# Nanobody binding to YlxQ

The target was the putative ribosomal protein YlxQ from Bacillales.

Target sequence: MSAANDRWFSFLGLANRAGKVISGEEQVIQAIRQNKANIVILTEDASDRTKKTITNKCTSYKVPLRSVSDRQTLGKAIGKVERVVVAVTDKGFSDKLVTLFDLSLRG

Starting nanobody, numbered sequentially along the chain: EVQLVESGGGLVQPGRSLTLSCAASGSTLEDYEVGWYRQAPGKQRELVAAILESGAAYADSVKGRFTISRDNAKNSIYLQMNSLRPEDTALYYCARVDGETNIYNYWGQGTQVTVSS

In silico complex, binder last:
Amino acid sequence: MSAANDRWFSFLGLANRAGKVISGEEQVIQAIRQNKANIVILTEDASDRTKKTITNKCTSYKVPLRSVSDRQTLGKAIGKVERVVVAVTDKGFSDKLVTLFDLSLRG
Amino acid sequence: EVQLVESGGGLVQPGRSLTLSCAASGSTLEDYEVGWYRQAPGKQRELVAAILESGAAYADSVKGRFTISRDNAKNSIYLQMNSLRPEDTALYYCARVDGETNIYNYWGQGTQVTVSS
């Protein structure tokens, strides 16, 4: 089990403190449409409707999409009780997050 | 108990450089996000720079001028401040994140930086 101490968890917190994270389904969809989203992170426990909507938008706008297990862990990373979806609006932070998520899959 | 002690503040002329240091005791800084915040008179405290093993973040107003670094052997972080401007005048605080909450819980007393001709 990759605990809440996964490197993506801490790094997403850093990105959020730098003002580069948007959360919430409607706000994330808007960020995708405006070409401001460089990566979207979605939880496996989001509703099927939310997962479909977000996945389709990311595919249509060619935005990288990565998944994490649950809304409590994603929310905690950015100082919230829970969140099912976030977007990162900075390319540098986003590129690093892609690397961190891909390393977690190998570990 | 985690204690953070800043040093290196002072009065400098615009365009000059200054290095701030922050030494920690009571717990390691390694593996935690650590950073510098500043507060100018009449303003809210704002993030200046933060560092984690996987990367660093900077406020837009200091990008390209300030560099945060960490020395795990000395349990310390540093802020190299180049091309200083009068608007960089502030009390600078060192801080560390609590790993369980992902929130900054540990703060130093601050070191004053004044940029004036």
């Amino acid at each position: 089990m990759s605990a809440a101490n996964d490197r993506w968890f801490s790094f997403l917190g850093l990105a959020n403190r730098a003002g580069k994270v948007i959360s919430g389904e409607e706000q994330v969809i808007q960020a995708i449409r405006q070409n401001k989203a460089n990566i979207v992170i979605l939880t496996e426990d989001a509703s099927d409707r939310t997962k479909k909507t977000i996945t389709n938008k990311c595919t249509s706008y060619k935005v990288p999409l990565r998944s994490v297990s649950d809304r409590q862990t994603l929310g905690k990373a950015i100082g919230k009780v829970e969140r099912v979806v976030v977007a990162v609006t900075d390319k540098g932070f986003s590129d690093k997050l892609v690397t961190l998520f891909d390393l977690s899959l190998r570990g | 108990e985690v204690q953070l002690v800043e040093s290196g503040g002072g009065l400098v002329q615009p365009g000059r450089s200054l290095t701030l240091s922050c030494a920690a005791s009571g717990s390691t800084l390694e593996d935690y996000e650590v950073g510098w915040y500043r507060q100018a008179p009449g303003k809210q405290r704002e993030l200046v720079a933060a560092i984690l093993e996987s990367g660093a973040a900077y406020a837009d107003s200091v990008k390209g001028r300030f560099t945060i670094s960490r020395d795990n052997a000395k349990n310390s972080i540093y802020l190299q401040m180049n091309s200083l401007r009068p608007e960089d005048t502030a009390l600078y605080y060192c801080a560390r994140v609590d790993g369980e909450t992902n929130i900054y819980n540990y703060w130093g007393q601050g070191t004053q930086v004044t940029v004036s001709s």

All structures and binding outcomes here were computational predictions, not measurements.

## CDR2 and the surroundings of target Arg17

Serine 54 to phenylalanine with valine 97 to tryptophan is best thought of as a large predicted downgrade to binding. In the binder's CDR2, Ser54 had rested against target Phe11 and made a backbone hydrogen bond to target Lys96, while Val97 in CDR3 had grazed target Arg17. The mutant could not be placed reliably, perhaps because of the added bulk, and the starting design stayed the baseline.

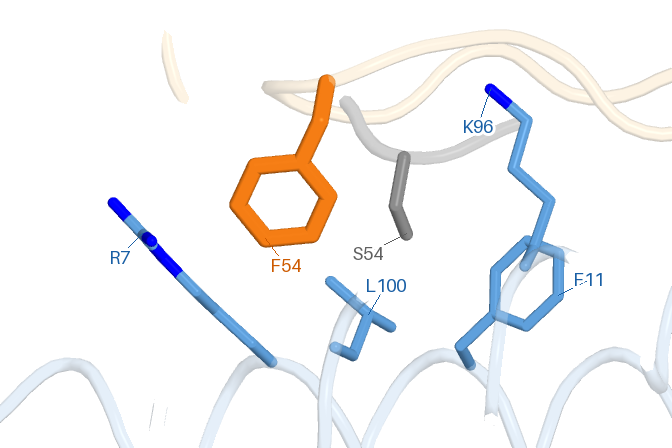
Serine 54 to phenylalanine near target Phe11 and Lys96, with the old side chain gray, the new one orange and target residues blue. Only one of the repeated predictions is pictured each time, with dashes for its possible hydrogen bonds; the text counts only contacts that most of the models share.

In the mutant combining glutamate 33 to arginine with valine 97 to tryptophan, the binder's modelled hold was far weaker. Glu33 in CDR1 had lain against target Leu14 and formed a salt bridge with target Arg17. Arginine would set like charges together, although no dependable structure emerged and Trp97 may have shared the blame.

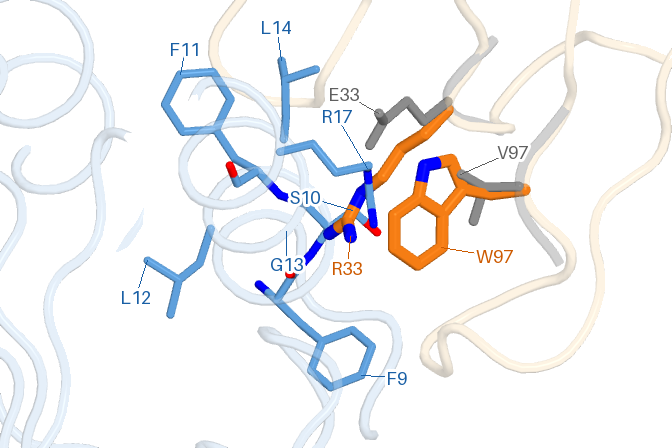
Glutamate 33 to arginine and valine 97 to tryptophan, overlaid on the baseline pose near target Leu14 and Arg17.

Glycine 55 to methionine and asparagine 102 to phenylalanine, applied together, yielded a tighter predicted binder. Gly55 had only brushed the target, whereas Met55 reached target Phe11, Gly92, Phe93 and Lys96, plausibly burying more nonpolar surface. Phe102 kept the contact with target Phe9 but gave up the asparagine's hydrogen bonds. Binder Glu53 also gained a salt bridge to target Lys96. Both replacements entered the baseline.

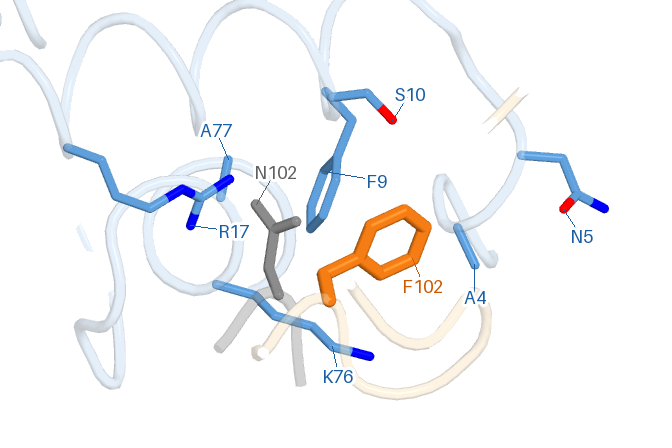
Asparagine 102 to phenylalanine beside target Phe9, Arg17 and Ala77.

The computed effect of glutamate 33 to glutamine with alanine 57 to isoleucine was detrimental. Ile57 kept the alanine's contacts with target Leu14 and Ala18 and added Arg17 and Phe93. However, Gln33 offered target Arg17 a hydrogen bond in place of a salt bridge, and binder Leu47 lost touch with that arginine. The missing charge may have outweighed the extra packing.

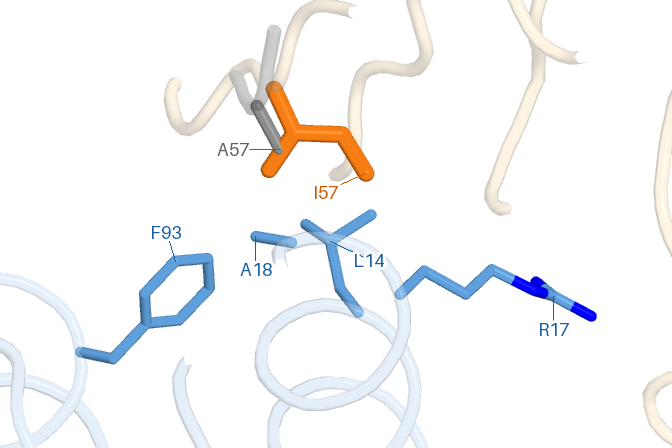
Alanine 57 to isoleucine among target Leu14, Arg17, Ala18 and Phe93.

## The patch around target Phe11

Leucine 52 to glutamate with glutamate 53 to tyrosine was expected to lower affinity sharply. Binder Leu52 had covered target Ser10 and Phe11, while Glu53 had paired with target Arg7 and Lys96. The mutant's placement was uncertain, but putting a charge by an aromatic ring while removing one from between basic residues probably suited neither spot.

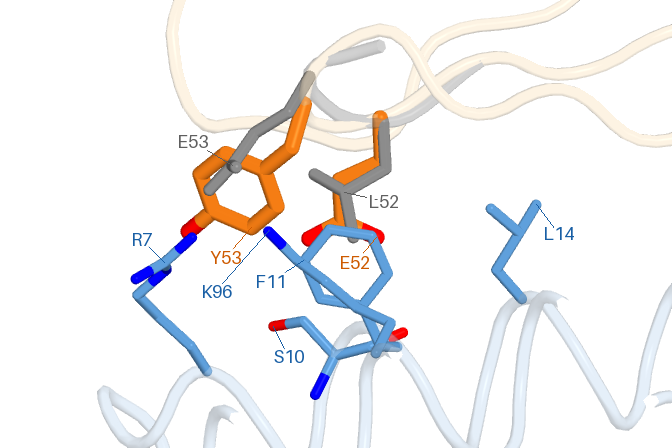
Leucine 52 to glutamate and glutamate 53 to tyrosine, overlaid on the baseline pose near target Arg7, Phe11 and Lys96.

For alanine 50 to valine with glutamate 53 to lysine, the predicted call was far worse. Ala50 had made only glancing contact with target Leu14. Lys53 would face target Arg7 and Lys96 with their own charge, so repulsion was a likely cause, though there was no trustworthy complex to confirm it.

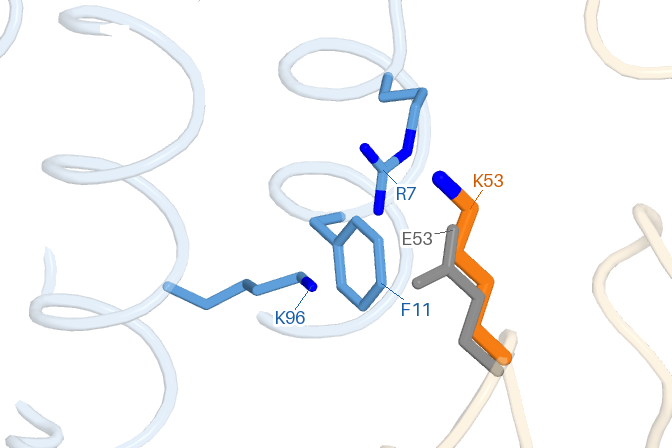
Glutamate 53 to lysine, overlaid on the baseline pose near target Arg7, Phe11 and Lys96.

## CDR1 opposite target Leu14 and Arg17

Glutamate 33 to histidine with glycine 99 to phenylalanine amounted to a large predicted downgrade. Gly99 in CDR3 had had no lasting contact with the target. Histidine, being mostly neutral, would be a poor substitute in the salt bridge to target Arg17, but the mutant settled into no clear binding mode.

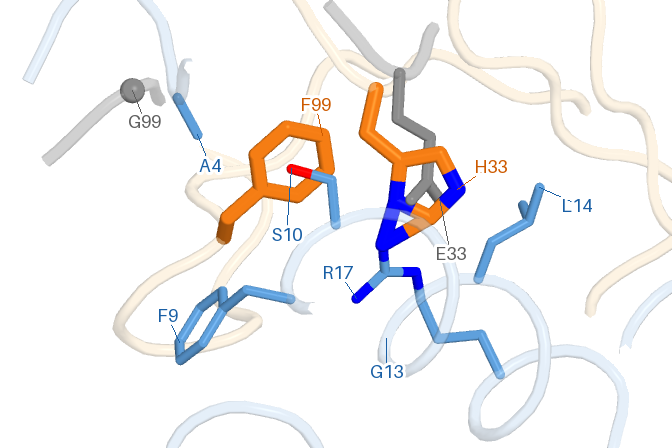
Glutamate 33 to histidine and glycine 99 to phenylalanine, with target Phe9, Leu14 and Arg17.

With glutamate 33 to aspartate and alanine 56 to leucine, the modelled hold was much weaker and the binder's position unresolved. Aspartate kept the charge but may have been too short to engage target Arg17 well. Alternatively, leucine may have crowded a spot where Ala56 had just skimmed target Phe93.

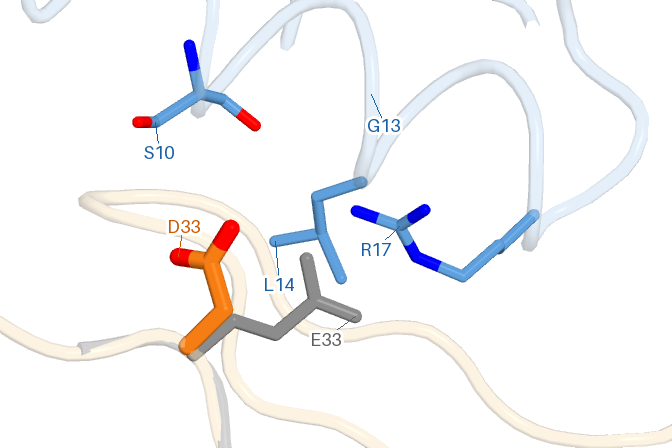
Glutamate 33 to aspartate, overlaid on the baseline pose near target Leu14 and Arg17.

## The CDR3 and CDR2 sides of the site

Alanine 57 to tyrosine, applied with the reversion of phenylalanine 102 to asparagine, gave a tighter predicted binder. Asn102 still lay against target Phe9 and now hydrogen-bonded to the backbone of target Phe9 and Ala77, with a backbone hydrogen bond to Arg17 as well. Tyr57 kept target Ala18 but lost Leu14. The polar network offered a plausible explanation, although neither replacement was tested alone. Both were carried forward alongside Met55.

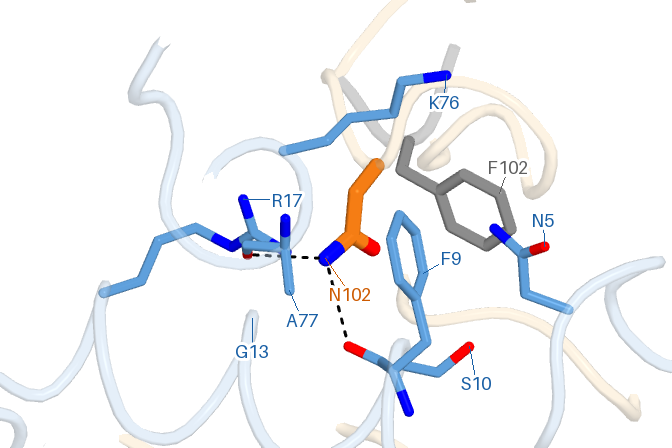
Phenylalanine 102 to asparagine beside target Phe9, Arg17 and Ala77.

The predicted effect of leucine 52 to phenylalanine with glutamate 53 to alanine was unfavorable. Phe52 added contact with target Arg7, while Ala53 stayed against target Phe11 without the salt bridges. Binder Asp31 took up a salt bridge to target Arg7 and binder Ser54 a hydrogen bond to target Lys96, apparently without making up the loss.

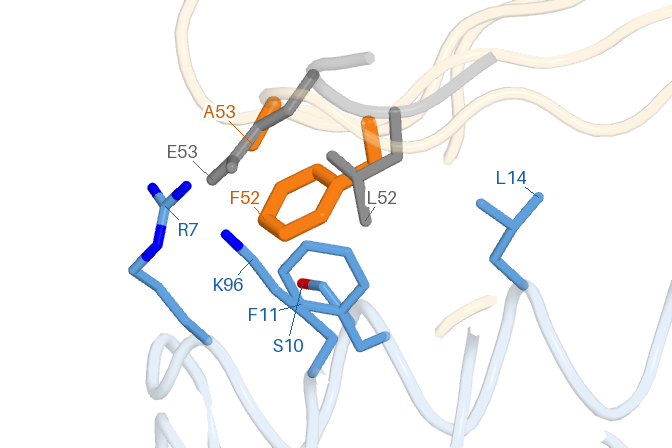
Leucine 52 to phenylalanine and glutamate 53 to alanine near target Arg7, Phe11 and Lys96.

Tyrosine 32 to asparagine with glutamate 100 to phenylalanine was expected to leave affinity about intact. Neither side chain at 32 engaged the target consistently. Glu100 had sat at the fringe, near target Phe9 and Lys76, and Phe100 made a backbone hydrogen bond to that lysine with no evident benefit. The baseline was kept.

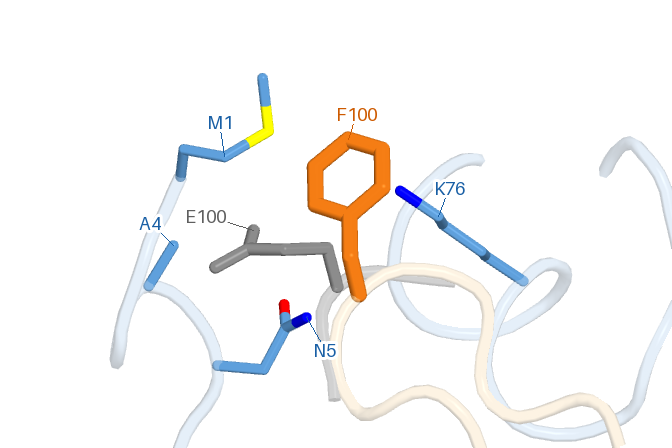
Glutamate 100 to phenylalanine near target Ala4, Asn5 and Lys76.

For leucine 52 to tryptophan with glutamate 53 to glutamine, the computed call was far worse. Trp52 extended the leucine's contacts to target Arg7 and Leu100, but neutral Gln53 hardly reached that arginine and formed no salt bridges. Again, a larger ring seemed unable to offset the lost charge, and it may itself have fitted poorly.

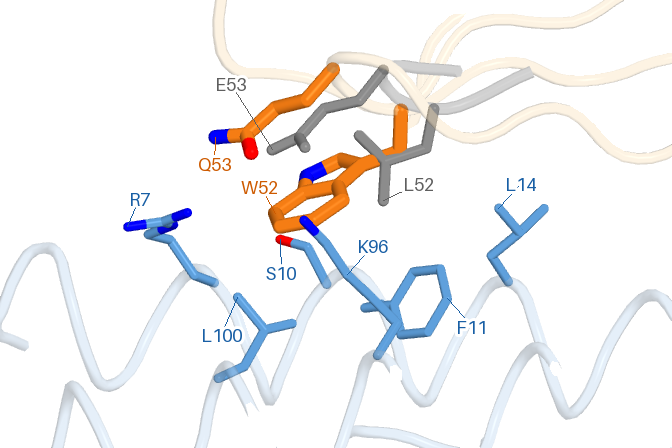
Leucine 52 to tryptophan and glutamate 53 to glutamine near target Arg7, Phe11, Lys96 and Leu100.

## Around target Leu14, Phe93 and Phe9

Glutamate 33 to tryptophan with methionine 55 to phenylalanine counted as a steep predicted downgrade. Phe55 retained the methionine's partners and added target Gly92. Trp33 lay against target Leu14 and Arg17 without a salt bridge, and binder Leu47 and Tyr104 both lost that arginine. Despite new nonpolar contacts elsewhere, the disruption around target Arg17 probably dominated.

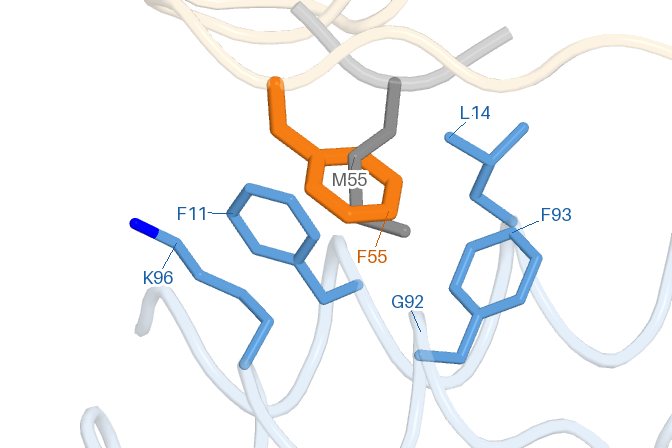
Methionine 55 to phenylalanine among target Phe11, Gly92, Phe93 and Lys96.

In the mutant with glutamate 53 to aspartate and asparagine 102 to tryptophan, the predicted hold was far weaker. The shorter Asp53 paired with target Arg7 but no longer with Lys96, which binder Met55 also lost. Trp102 leaned on target Phe9 and Ser10 without the asparagine's hydrogen bonds. Either loss could have mattered.

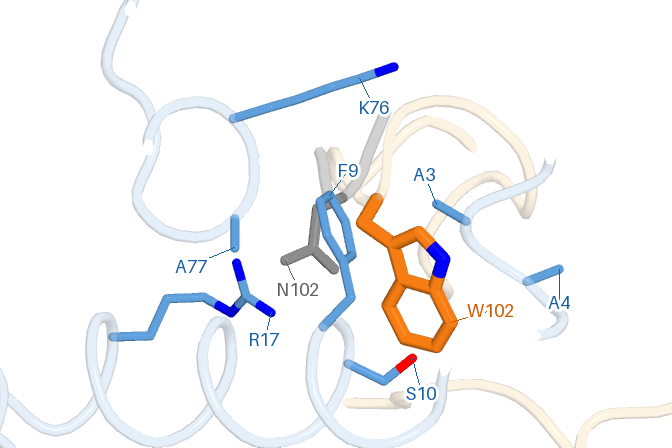
Asparagine 102 to tryptophan beside target Phe9, Ser10, Arg17 and Ala77.

Aspartate 31 to glycine and tyrosine 57 to valine yielded a tighter modelled binder. Position 31 had no persistent target contact before or after. Where Tyr57 had met only target Ala18, the compact Val57 also nestled against Leu14 and Phe93, and binder Met55 gained target Leu14. This suggested a snugger hydrophobic fit, although an indirect contribution from Gly31 could not be excluded. Both replacements joined the baseline.

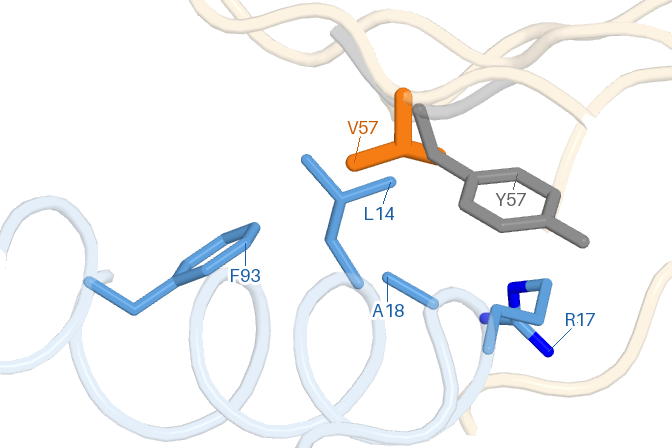
Tyrosine 57 to valine among target Leu14, Ala18 and Phe93.

## CDR3 and its neighboring contacts

The computed effect of glutamate 33 to glutamine with asparagine 102 to tyrosine was severely detrimental. Both original residues had made polar contacts with target Arg17, and Asn102 had also bonded to the backbone of target Phe9 and Ala77. No reliable arrangement was found, plausibly because these anchors were disturbed together.

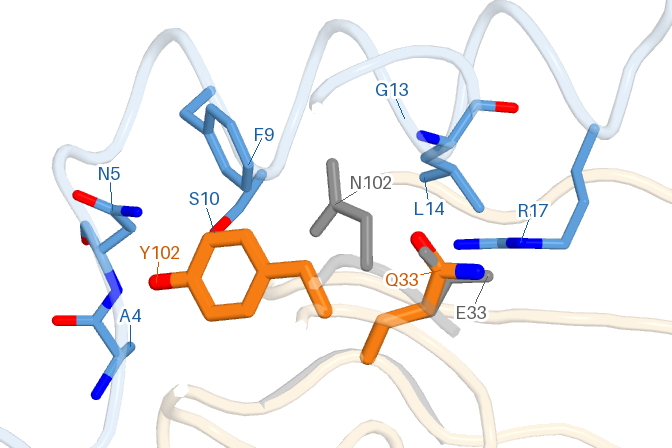
Glutamate 33 to glutamine and asparagine 102 to tyrosine, overlaid on the baseline pose near target Phe9, Leu14 and Arg17.

Methionine 55 to glutamine with asparagine 102 to aspartate was expected to lower affinity greatly. The more polar Gln55 kept target Phe11 and Phe93 but lost Leu14 and Lys96. Asp102 traded the asparagine's contacts for a salt bridge to target Arg17, which binder Tyr104 no longer touched. A charged aspartate side chain cannot donate hydrogen bonds, which may explain why it left the target backbone.

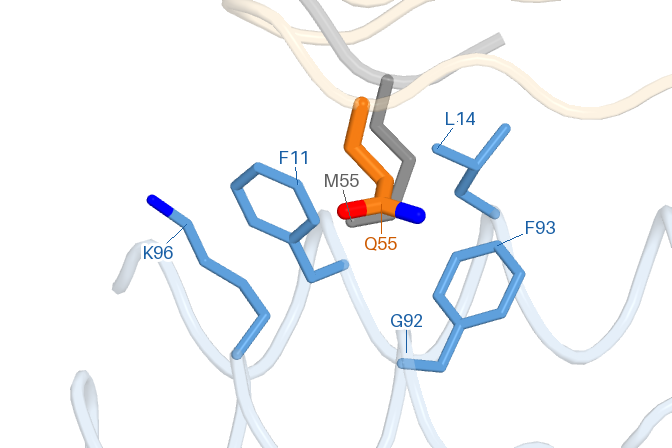
Methionine 55 to glutamine among target Phe11, Leu14, Phe93 and Lys96.

For glycine 99 to alanine with glutamate 100 to aspartate, the predicted call was no real difference. Both positions only skirted the target before and after, near its Phe9 and, for position 100, its Lys76. These small changes presumably had little to disturb, and neither was kept.

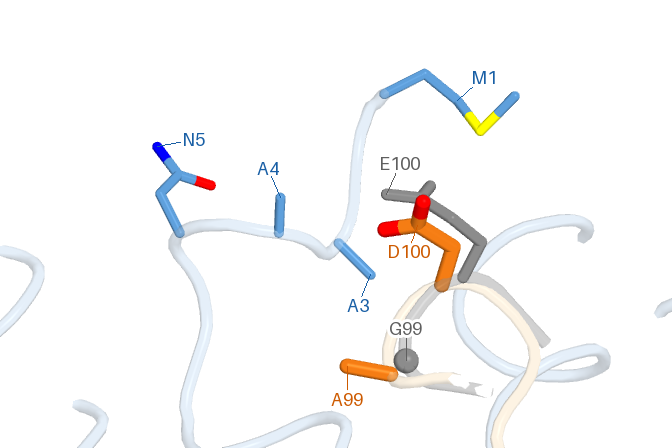
Glycine 99 to alanine and glutamate 100 to aspartate near target Ala3, Ala4 and Asn5.

## The whole interface

The best design carried aspartate 31 to glycine, glycine 55 to methionine and alanine 57 to valine. It was predicted to bind far better than the starting nanobody, with a confidently modelled interface.

Final sequence: EVQLVESGGGLVQPGRSLTLSCAASGSTLEGYEVGWYRQAPGKQRELVAAILESMAVYADSVKGRFTISRDNAKNSIYLQMNSLRPEDTALYYCARVDGETNIYNYWGQGTQVTVSS

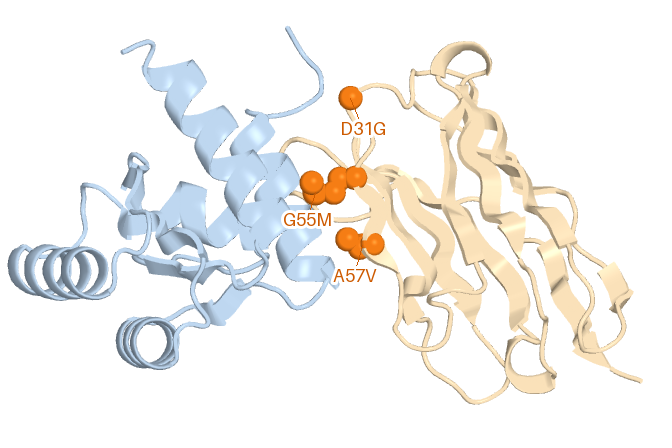
The final complex, with the target pale blue, the binder pale orange and side chains that differ from the start as orange spheres.

Because replacements came in pairs, the preferences of single positions remained inferences. The predictions favored aliphatic CDR2 side chains on the target's nonpolar helical surface: Leu52 against target Phe11, a long, flexible Met55 across target Phe11, Leu14 and Phe93, and a compact Val57 against target Leu14, Ala18 and Phe93.

Around that patch they favored glutamate at 33 for target Arg17, supported by binder Leu47 and Tyr104, and glutamate at 53 to span target Arg7 and Lys96. At 102 they favored asparagine, a small amide able to bond to the target backbone, although phenylalanine there was part of one improved mutant.

The main thing to avoid was disturbing the two glutamates. Every mutant that replaced binder Glu33 or Glu53, even with aspartate, was predicted to bind less well, and larger hydrophobic side chains elsewhere never made up the difference. Changes at binder positions 32, 99 and 100 brought no predicted gain.